The surface that this antibody Fv covered on its target, a Cupin 2 conserved barrel domain protein from Chloroflexota, was made of short stretches of strand, neighboring loops rich in histidine and proline, and part of a helix. Structures and outcomes alike were computed, so every statement about binding is a prediction drawn from a modeled interface.

The target sequence was: MTEPQQERWFEVAPGIRRRTIAVTGRMQQILVELDQGARLPEHRHPHEQITHLISGRLRFFIEGKVREVKPGDTVALPGNMPHGVEALEASLAIDTFSPPREDMLAQDAAP

The starting antibody was: VH: QVQLQQWGAGLLKPSETLSLTCAVYGGSFKGFNWSWIRQPPGKGLEWIGEIQDDGRTNYNPSLKSRVTMSVDTSKNQFSLKVSSVTAADTAVYFCARTDYEFGFAEVWGKGTTVTVSS VL: QSVLTQPPSASGTPGQRVSISCSGSSSNIGLQFVWWYQQLPGTAPKLLIFKDVKRPSGVPDRFSGSKSGTSASLAISGLRSEDEADYYCAAWDVSLDANVFGTGTKVTVL

The two are predicted to dock like this:
Amino acid sequence: MTEPQQERWFEVAPGIRRRTIAVTGRMQQILVELDQGARLPEHRHPHEQITHLISGRLRFFIEGKVREVKPGDTVALPGNMPHGVEALEASLAIDTFSPPREDMLAQDAAP
Amino acid sequence: QVQLQQWGAGLLKPSETLSLTCAVYGGSFKGFNWSWIRQPPGKGLEWIGEIQDDGRTNYNPSLKSRVTMSVDTSKNQFSLKVSSVTAADTAVYFCARTDYEFGFAEVWGKGTTVTVSS
Amino acid sequence: QSVLTQPPSASGTPGQRVSISCSGSSSNIGLQFVWWYQQLPGTAPKLLIFKDVKRPSGVPDRFSGSKSGTSASLAISGLRSEDEADYYCAAWDVSLDANVFGTGTKVTVL
Repeated sequence: MTEPQQERWFEVAPGIRRRTIAVTGRMQQILVELDQGARLPEHRHPHEQITHLISGRLRFFIEGKVREVKPGDTVALPGNMPHGVEALEASLAIDTFSPPREDMLAQDAAP
Repeated sequence: QVQLQQWGAGLLKPSETLSLTCAVYGGSFKGFNWSWIRQPPGKGLEWIGEIQDDGRTNYNPSLKSRVTMSVDTSKNQFSLKVSSVTAADTAVYFCARTDYEFGFAEVWGKGTTVTVSS
Repeated sequence: QSVLTQPPSASGTPGQRVSISCSGSSSNIGLQFVWWYQQLPGTAPKLLIFKDVKRPSGVPDRFSGSKSGTSASLAISGLRSEDEADYYCAAWDVSLDANVFGTGTKVTVL
């Protein structure tokens, strides 16, 4: 375990931050912290995504459908699936991407 | 440095099809959405739609029945067609590179003036 | 009927602060990020603000964005003659499944 990866949090949106915790050739895993009431608007990306909720409570919007997510739940999102999220409580989640998010890796590598 | 060059016929008659092309230089075509936005004389901006490099499209509902977009990834180009034009389609047409995740347009073409005669 | 409404004009003297409002709804500004574009006369628009409040590299910090509820605002502090331009807000609208632009505000430097 290297210290640089654990020390750097990056803002995703107001009240939402992420930190890369592992990268392989085909996969990336990040921690996401969300303040209560924080919202990430509907978006999409070609990267497949799996979200696992560690603590708190999330509301996902997936192709216009609402899904509430509690600790231990997992959300699987194919590439280009429109999704957004709202934290109903302060929350901690793991997101796994395949392939790795190039924009996040570039941000992680910047001084 | 990413640059967008756009071209197409600038003067059309009513009922003709508007056809514009935008070429991407100095950057990756993959990993972005490619958009068309227009601006009638003296008026505001109107989003026409966007296309991904795999050909997936999303069009403004008010124009959807008349709009077709396409990509040619071998040439790093994307195109707009608007059928059955009228004087209301007279505008400056911009192509743009937009963020794949949130849709903001960070790189813009210089615009092509299209006039539909009466 | 415009989806995002802005005042048609705003003005100030050099050094003053000018604010431009953008009124939307729960289907756009209330649920989505707001962007702001600057359009100088005779040119293409330029991204000025994204993700409600962020400035792209090269945009001076005298430009700032804010959002409350279904409304957003662009502020220009230390107004300069080169800021004379049209300004547009924009957001995604989930009901229309489309990007929407504000009606535009012409800023005049007196």

Numbering runs sequentially along each chain and follows no antibody scheme. Each variant was built on the template, the best design up to that point, and replaced it only by ranking higher.

The first variant combined heavy-chain p.Arg56Asn/p.Tyr100Trp/p.Phe102Met with light-chain p.Gln32Asn. In the heavy chain, Arg56 had rested on target Asn80, Tyr100 had lain along target His45, Pro46 and His47 while hydrogen-bonding to target Arg101, and Phe102 had met target Leu40 and His43. Light-chain Gln32 had grazed target Pro41 and Glu42. The sequence containing these mutations was predicted to bind more loosely. It could not be placed reliably on the target, and no single mutation could be blamed.

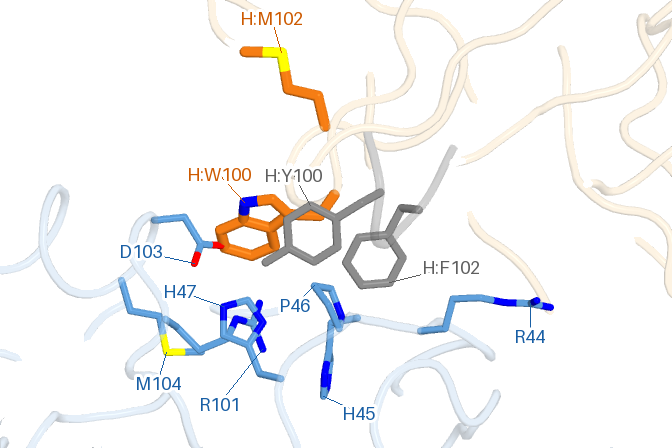
Heavy-chain p.Tyr100Trp/p.Phe102Met is overlaid on the template's pose near target His45, Pro46, His47 and Arg101, with old side chains gray, new ones orange and target residues blue. Dashes in these pictures mark polar contacts in a single prediction; the description keeps to bonds found in a majority of the models.

Light-chain p.Lys54Met replaced a lysine that had formed a salt bridge with target Glu11. The modeled interface was plausibly far more stable, and the variant became the template. Methionine lay along target Glu11, Val12 and Ala13, while light-chain Val53 gained contact with target Pro14. An exposed salt bridge often yields little because water competes for both charges, and covering this largely nonpolar strand was probably worth more.

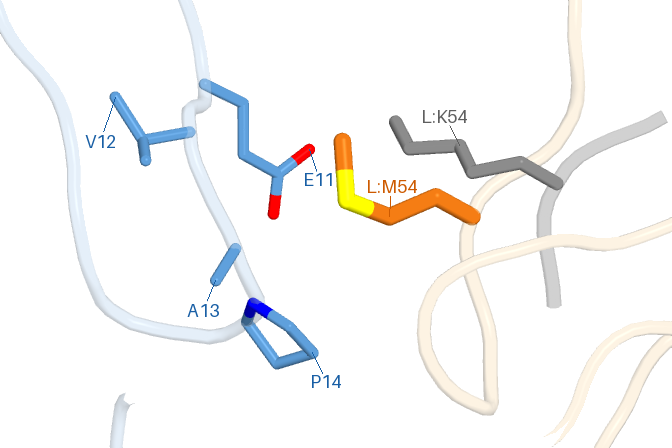
Light-chain p.Lys54Met is shown beside target Glu11, Val12, Ala13 and Pro14.

Heavy-chain p.Tyr100Val/p.Phe102Tyr came with light-chain p.Gly30Pro/p.Phe33Asp. The heavy-chain rings had covered much of the target segment from Leu40 to His47. Light-chain Gly30 had brushed target Arg39, and light-chain Phe33 had sat on target Ala13, Leu40 and Pro41. This variant was expected to bind far more weakly than the template. Its position was uncertain, but a carboxylate facing a nonpolar patch was one plausible cause.

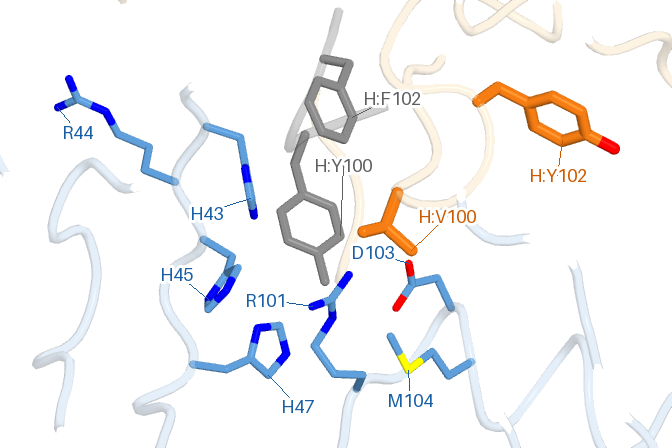
Heavy-chain p.Tyr100Val/p.Phe102Tyr is overlaid on the template's pose near target His43, His45, His47 and Arg101.

Light-chain p.Met54Asp exchanged the methionine lying along target Glu11, Val12 and Ala13. In the model, it appeared to leave the antibody far worse at binding. No dependable structure emerged, although aspartate would offer little nonpolar surface and might be repelled by target Glu11.

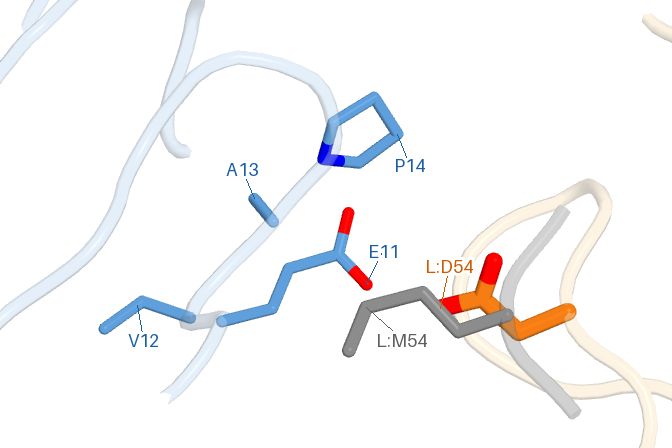
Light-chain p.Met54Asp is shown with the target segment from Glu11 to Pro14.

Heavy-chain p.Tyr100Val was then made alone, removing the ring that had touched target His45, Pro46 and His47 and hydrogen-bonded to target Arg101. Predicted affinity rose, and the mutation joined the template. Valine only skimmed this region, but heavy-chain Glu101 now lay against target Arg101 and was no longer close to the like charge of target Asp103. The smaller side chain may have let its neighbor settle more favorably.

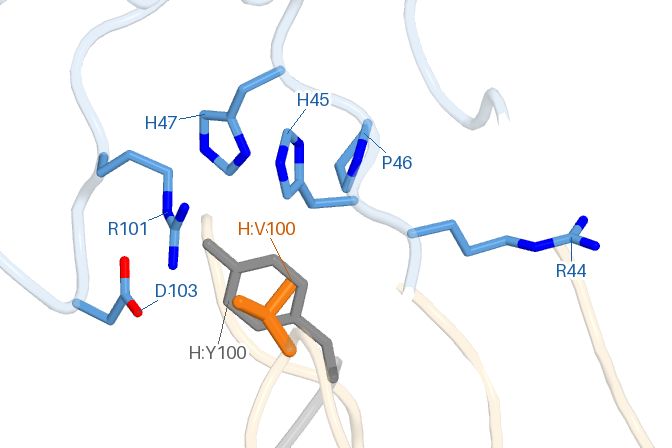
Heavy-chain p.Tyr100Val is shown among target His45, Pro46, His47, Arg101 and Asp103.

Heavy-chain p.Lys30Ser/p.Gln52Asp/p.Arg56Tyr was paired with light-chain p.Lys51Asn. In the heavy chain, Lys30 had leaned on target Glu102, Gln52 had grazed target Pro46 and Asn80, and Arg56 had rested on that same asparagine. Light-chain Lys51 had touched target Ala13 and hydrogen-bonded to the backbone of target Val12. This sequence was predicted to bind more loosely. Light-chain Asn51 kept the hydrogen bond but lost the alanine contact, and the new heavy-chain residues reached the target faintly or not at all. Several small losses probably added up.

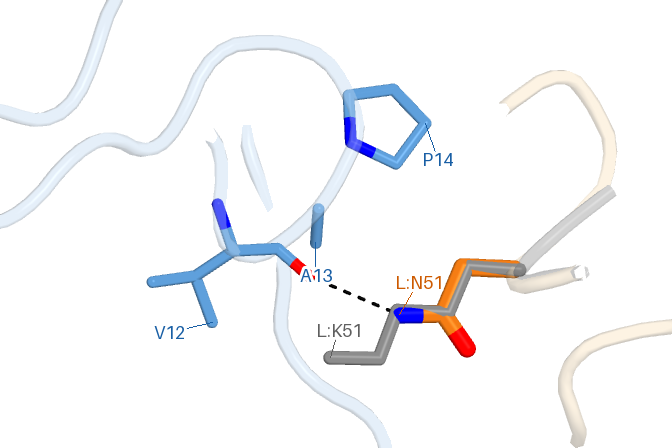
Light-chain p.Lys51Asn is shown beside target Val12, Ala13 and Pro14.

Another variant joined heavy-chain p.Lys30Leu/p.Phe32Ser to light-chain p.Phe33His/p.Met54His. The heavy-chain residues had contacted target Glu102 and Asp103, respectively, and the light-chain pair had covered target Glu11 through Pro14, Leu40 and Pro41. The computed interface was plausibly far less stable. Its geometry was unresolved, but making three hydrophobic contact residues more polar was a likely cost.

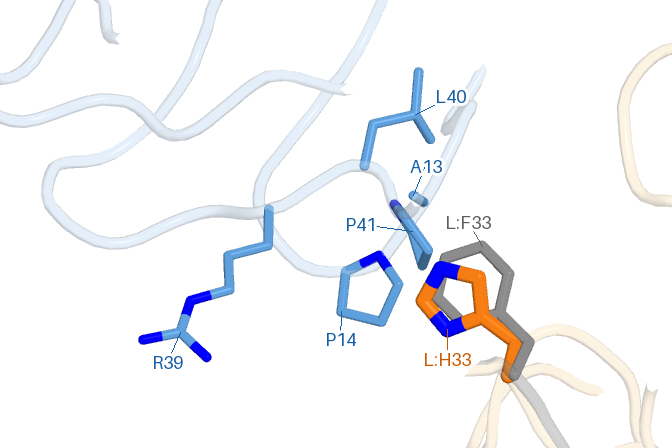
Light-chain p.Phe33His is overlaid on the template's pose near target Ala13, Pro14, Leu40 and Pro41.

Heavy-chain p.Lys30Arg/p.Gln52Asn accompanied light-chain p.Gln32Asp/p.Ala98Val. Heavy-chain Lys30 had met target Glu102, and heavy-chain Gln52 had brushed target Pro46 and Asn80. Light-chain Gln32 had grazed target Pro41 and Glu42, while light-chain Ala98 had made no lasting contact. The variant was expected to bind far more weakly than the template. Apart from heavy-chain Asn52 losing its light touch, the contacts were much the same and did not explain so large a drop.

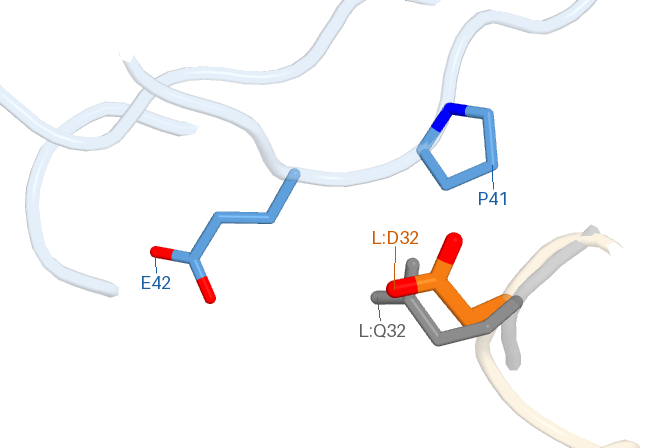
Light-chain p.Gln32Asp is shown next to target Pro41 and Glu42.

Heavy-chain p.Gly31Asn/p.Phe102Leu was combined with light-chain p.Leu31Ile/p.Lys51Arg. Heavy-chain Gly31 had skimmed target Glu102 and Asp103, and heavy-chain Phe102 had pressed against target Leu40, Pro41 and His43. Light-chain Leu31 had brushed target Pro41, and light-chain Lys51 had engaged target Val12 and Ala13. In the model, these mutations appeared to leave the antibody far worse at binding. With no trustworthy structure, loss of the aromatic ring was only one candidate explanation.

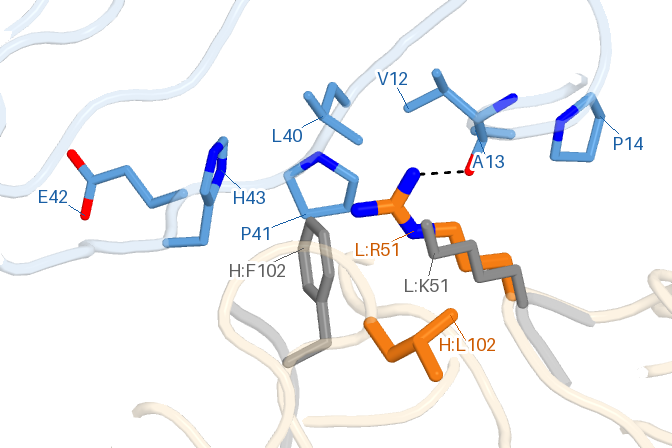
Light-chain p.Lys51Arg and heavy-chain p.Phe102Leu are shown with target Val12, Ala13, Leu40, Pro41 and His43.

Heavy-chain p.Phe32Trp/p.Arg56Lys/p.Phe102Leu came with light-chain p.Gln32Leu. The heavy-chain residues had touched, in order, target Asp103, target Asn80, and the target patch of Leu40, Pro41 and His43. The light-chain glutamine had just reached target Pro41 and Glu42. Predicted affinity fell steeply. The complex could not be modeled with confidence, so the mutations' separate effects remained unknown.

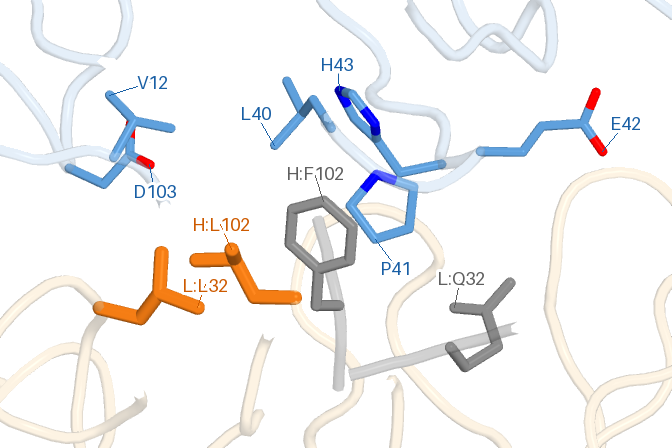
Heavy-chain p.Phe102Leu and light-chain p.Gln32Leu are shown around target Leu40, Pro41, Glu42 and His43.

Heavy-chain p.Phe102Tyr, on its own, added a hydroxyl to the ring that had rested on target Leu40, Pro41 and His43. This sequence was predicted to bind about as tightly as the template, which was retained. Tyrosine still contacted target Pro41 and His43 and hydrogen-bonded to both, using the proline's backbone, but no longer touched target Leu40. The new bonds may only have repaid that loss and the cost of stripping water from the hydroxyl.

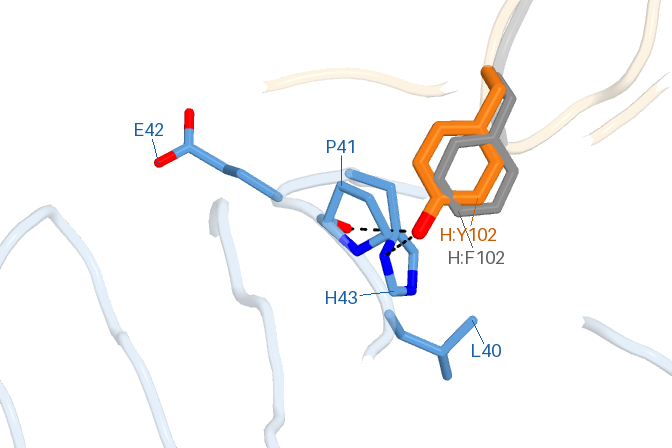
Heavy-chain p.Phe102Tyr is shown against target Leu40, Pro41 and His43.

Heavy-chain p.Phe102Val put a short, branched side chain in place of the same ring. The modeled interface was plausibly far less stable. The new valine made no persistent contact, and gains between heavy-chain Val100 and target His45, and between light-chain Lys51 and target Val12, did not compensate. The site seemed to need the reach and flat face of an aromatic ring.

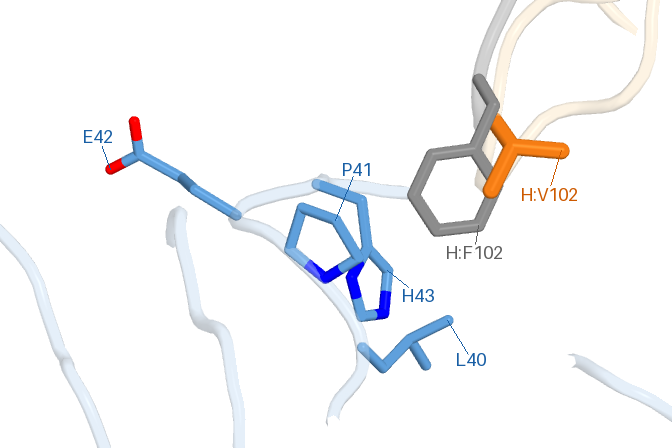
Heavy-chain p.Phe102Val is shown with the target segment from Leu40 to His43.

Light-chain p.Gln32Asp was next made alone, at the glutamine that had grazed target Pro41 and Glu42. The variant was expected to bind more weakly than the template. Aspartate touched the same residues just as lightly, so the contacts offered no explanation. A charge held on so short a side chain may have been poorly placed beside target Glu42.

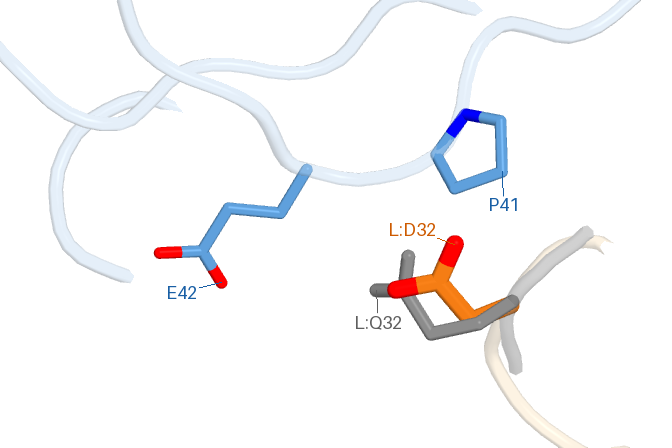
Light-chain p.Gln32Asp is shown facing target Pro41 and Glu42.

Light-chain p.Phe33Glu replaced the ring that had spanned target Ala13, Pro14, Leu40 and Pro41. In the model, it appeared to leave the antibody far worse at binding. No reliable placement was found, and those nonpolar residues presumably gave a carboxylate nothing in return for shedding its water.

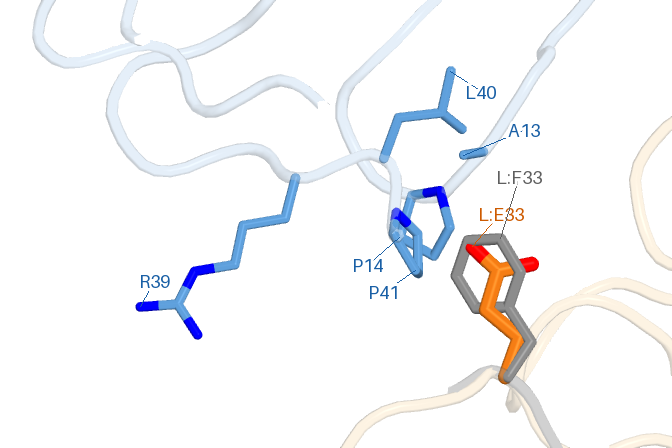
Light-chain p.Phe33Glu is shown among target Ala13, Pro14, Leu40 and Pro41.

Light-chain p.Phe33Arg presented a positive charge to the same patch in place of the ring. Predicted affinity fell sharply, and the bound arrangement was again uncertain. Since both charges fared badly, the patch probably favored a nonpolar partner.

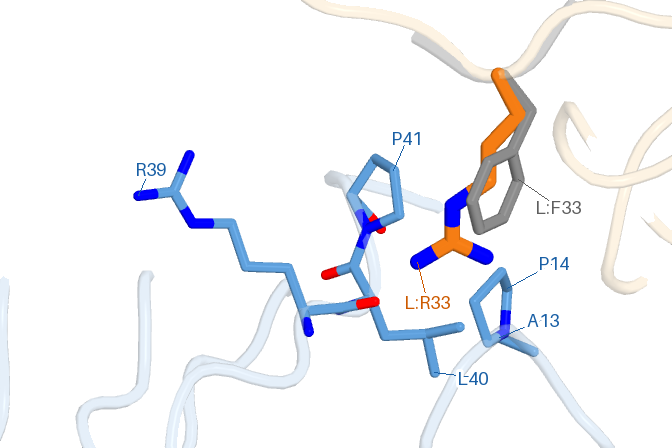
Light-chain p.Phe33Arg is shown with target Ala13, Pro14, Arg39, Leu40 and Pro41.

Heavy-chain p.Gly31Lys added a long, charged side chain where glycine had skimmed target Glu102 and Asp103. The sequence containing it was predicted to bind more loosely. Yet lysine reached target Pro46, Pro99 and Glu102, and heavy-chain Phe32 also gained contact with target Glu102. These gains did not explain the result, although the antibody loop may have depended on the backbone freedom of glycine.

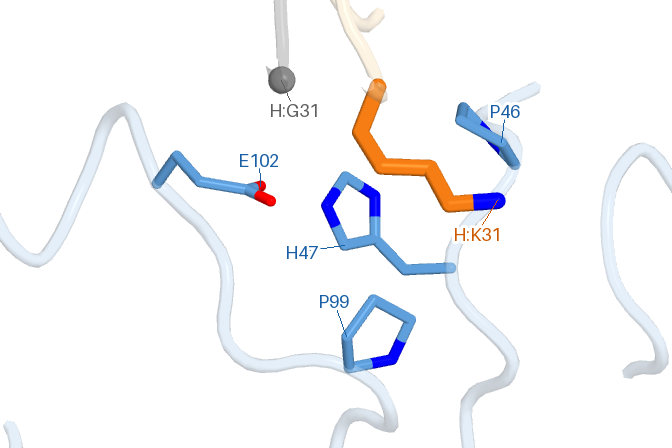
Heavy-chain p.Gly31Lys is shown near target Pro46, His47, Pro99 and Glu102.

Heavy-chain p.Glu101Asp was combined with light-chain p.Gln32Glu/p.Val53Ile/p.Val94Arg. Heavy-chain Glu101 had lain against target His43, His45 and Arg101, forming a salt bridge with the arginine. In the light chain, Gln32 had grazed target Pro41 and Glu42, Val53 had rested on target Pro14, and Val94 had made no lasting contact. The modeled interface was plausibly more stable, and all four mutations were kept.

Heavy-chain Asp101 preserved the salt bridge and the contact with target His43, despite lying near the like charge of target Asp103. Light-chain Glu32 and Ile53 touched what their predecessors had, and light-chain Arg94 just reached target Glu42. Heavy-chain Phe32 and Val100 settled against target Glu102 and Asp103, respectively. A closer fit at the helix or attraction to target Glu42 may have helped, but no mutation could be credited alone.

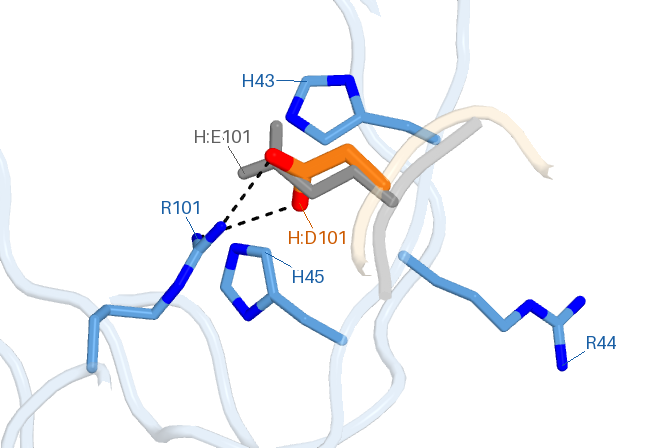
Heavy-chain p.Glu101Asp is shown with target His43, Arg44, His45 and Arg101.

This variant was the best overall, with a confidently modeled interface and far better predicted binding than the start. It carried heavy-chain p.Tyr100Val/p.Glu101Asp and light-chain p.Gln32Glu/p.Val53Ile/p.Lys54Met/p.Val94Arg.

Its sequence was: VH: QVQLQQWGAGLLKPSETLSLTCAVYGGSFKGFNWSWIRQPPGKGLEWIGEIQDDGRTNYNPSLKSRVTMSVDTSKNQFSLKVSSVTAADTAVYFCARTDVDFGFAEVWGKGTTVTVSS VL: QSVLTQPPSASGTPGQRVSISCSGSSSNIGLEFVWWYQQLPGTAPKLLIFKDIMRPSGVPDRFSGSKSGTSASLAISGLRSEDEADYYCAAWDRSLDANVFGTGTKVTVL

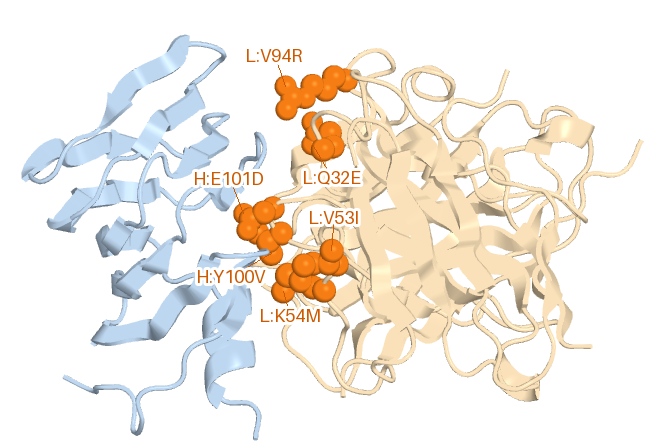
The whole final complex is shown with the target pale blue, the antibody pale orange and the side chains that differ from the start as orange spheres.

The predictions favored a binder that covered the target's nonpolar patches. That meant phenylalanine at light-chain position 33 over target Ala13, Pro14, Leu40 and Pro41, methionine at light-chain position 54 along target Glu11 to Pro14, and phenylalanine or tyrosine at heavy-chain position 102 against target Pro41 and His43. At heavy-chain position 100, compact valine was preferred to tyrosine. The best designs also kept an acid at heavy-chain position 101 for target Arg101, lysine at light-chain position 51 for the backbone of target Val12, and a branched nonpolar residue at light-chain position 53 for target Pro14.

The predictions disfavored charge at light-chain positions 33 and 54, loss of the ring at heavy-chain position 102, and lysine at heavy-chain position 31. They also disfavored aspartate at light-chain position 32, although the longer glutamate was accepted there alongside other mutations.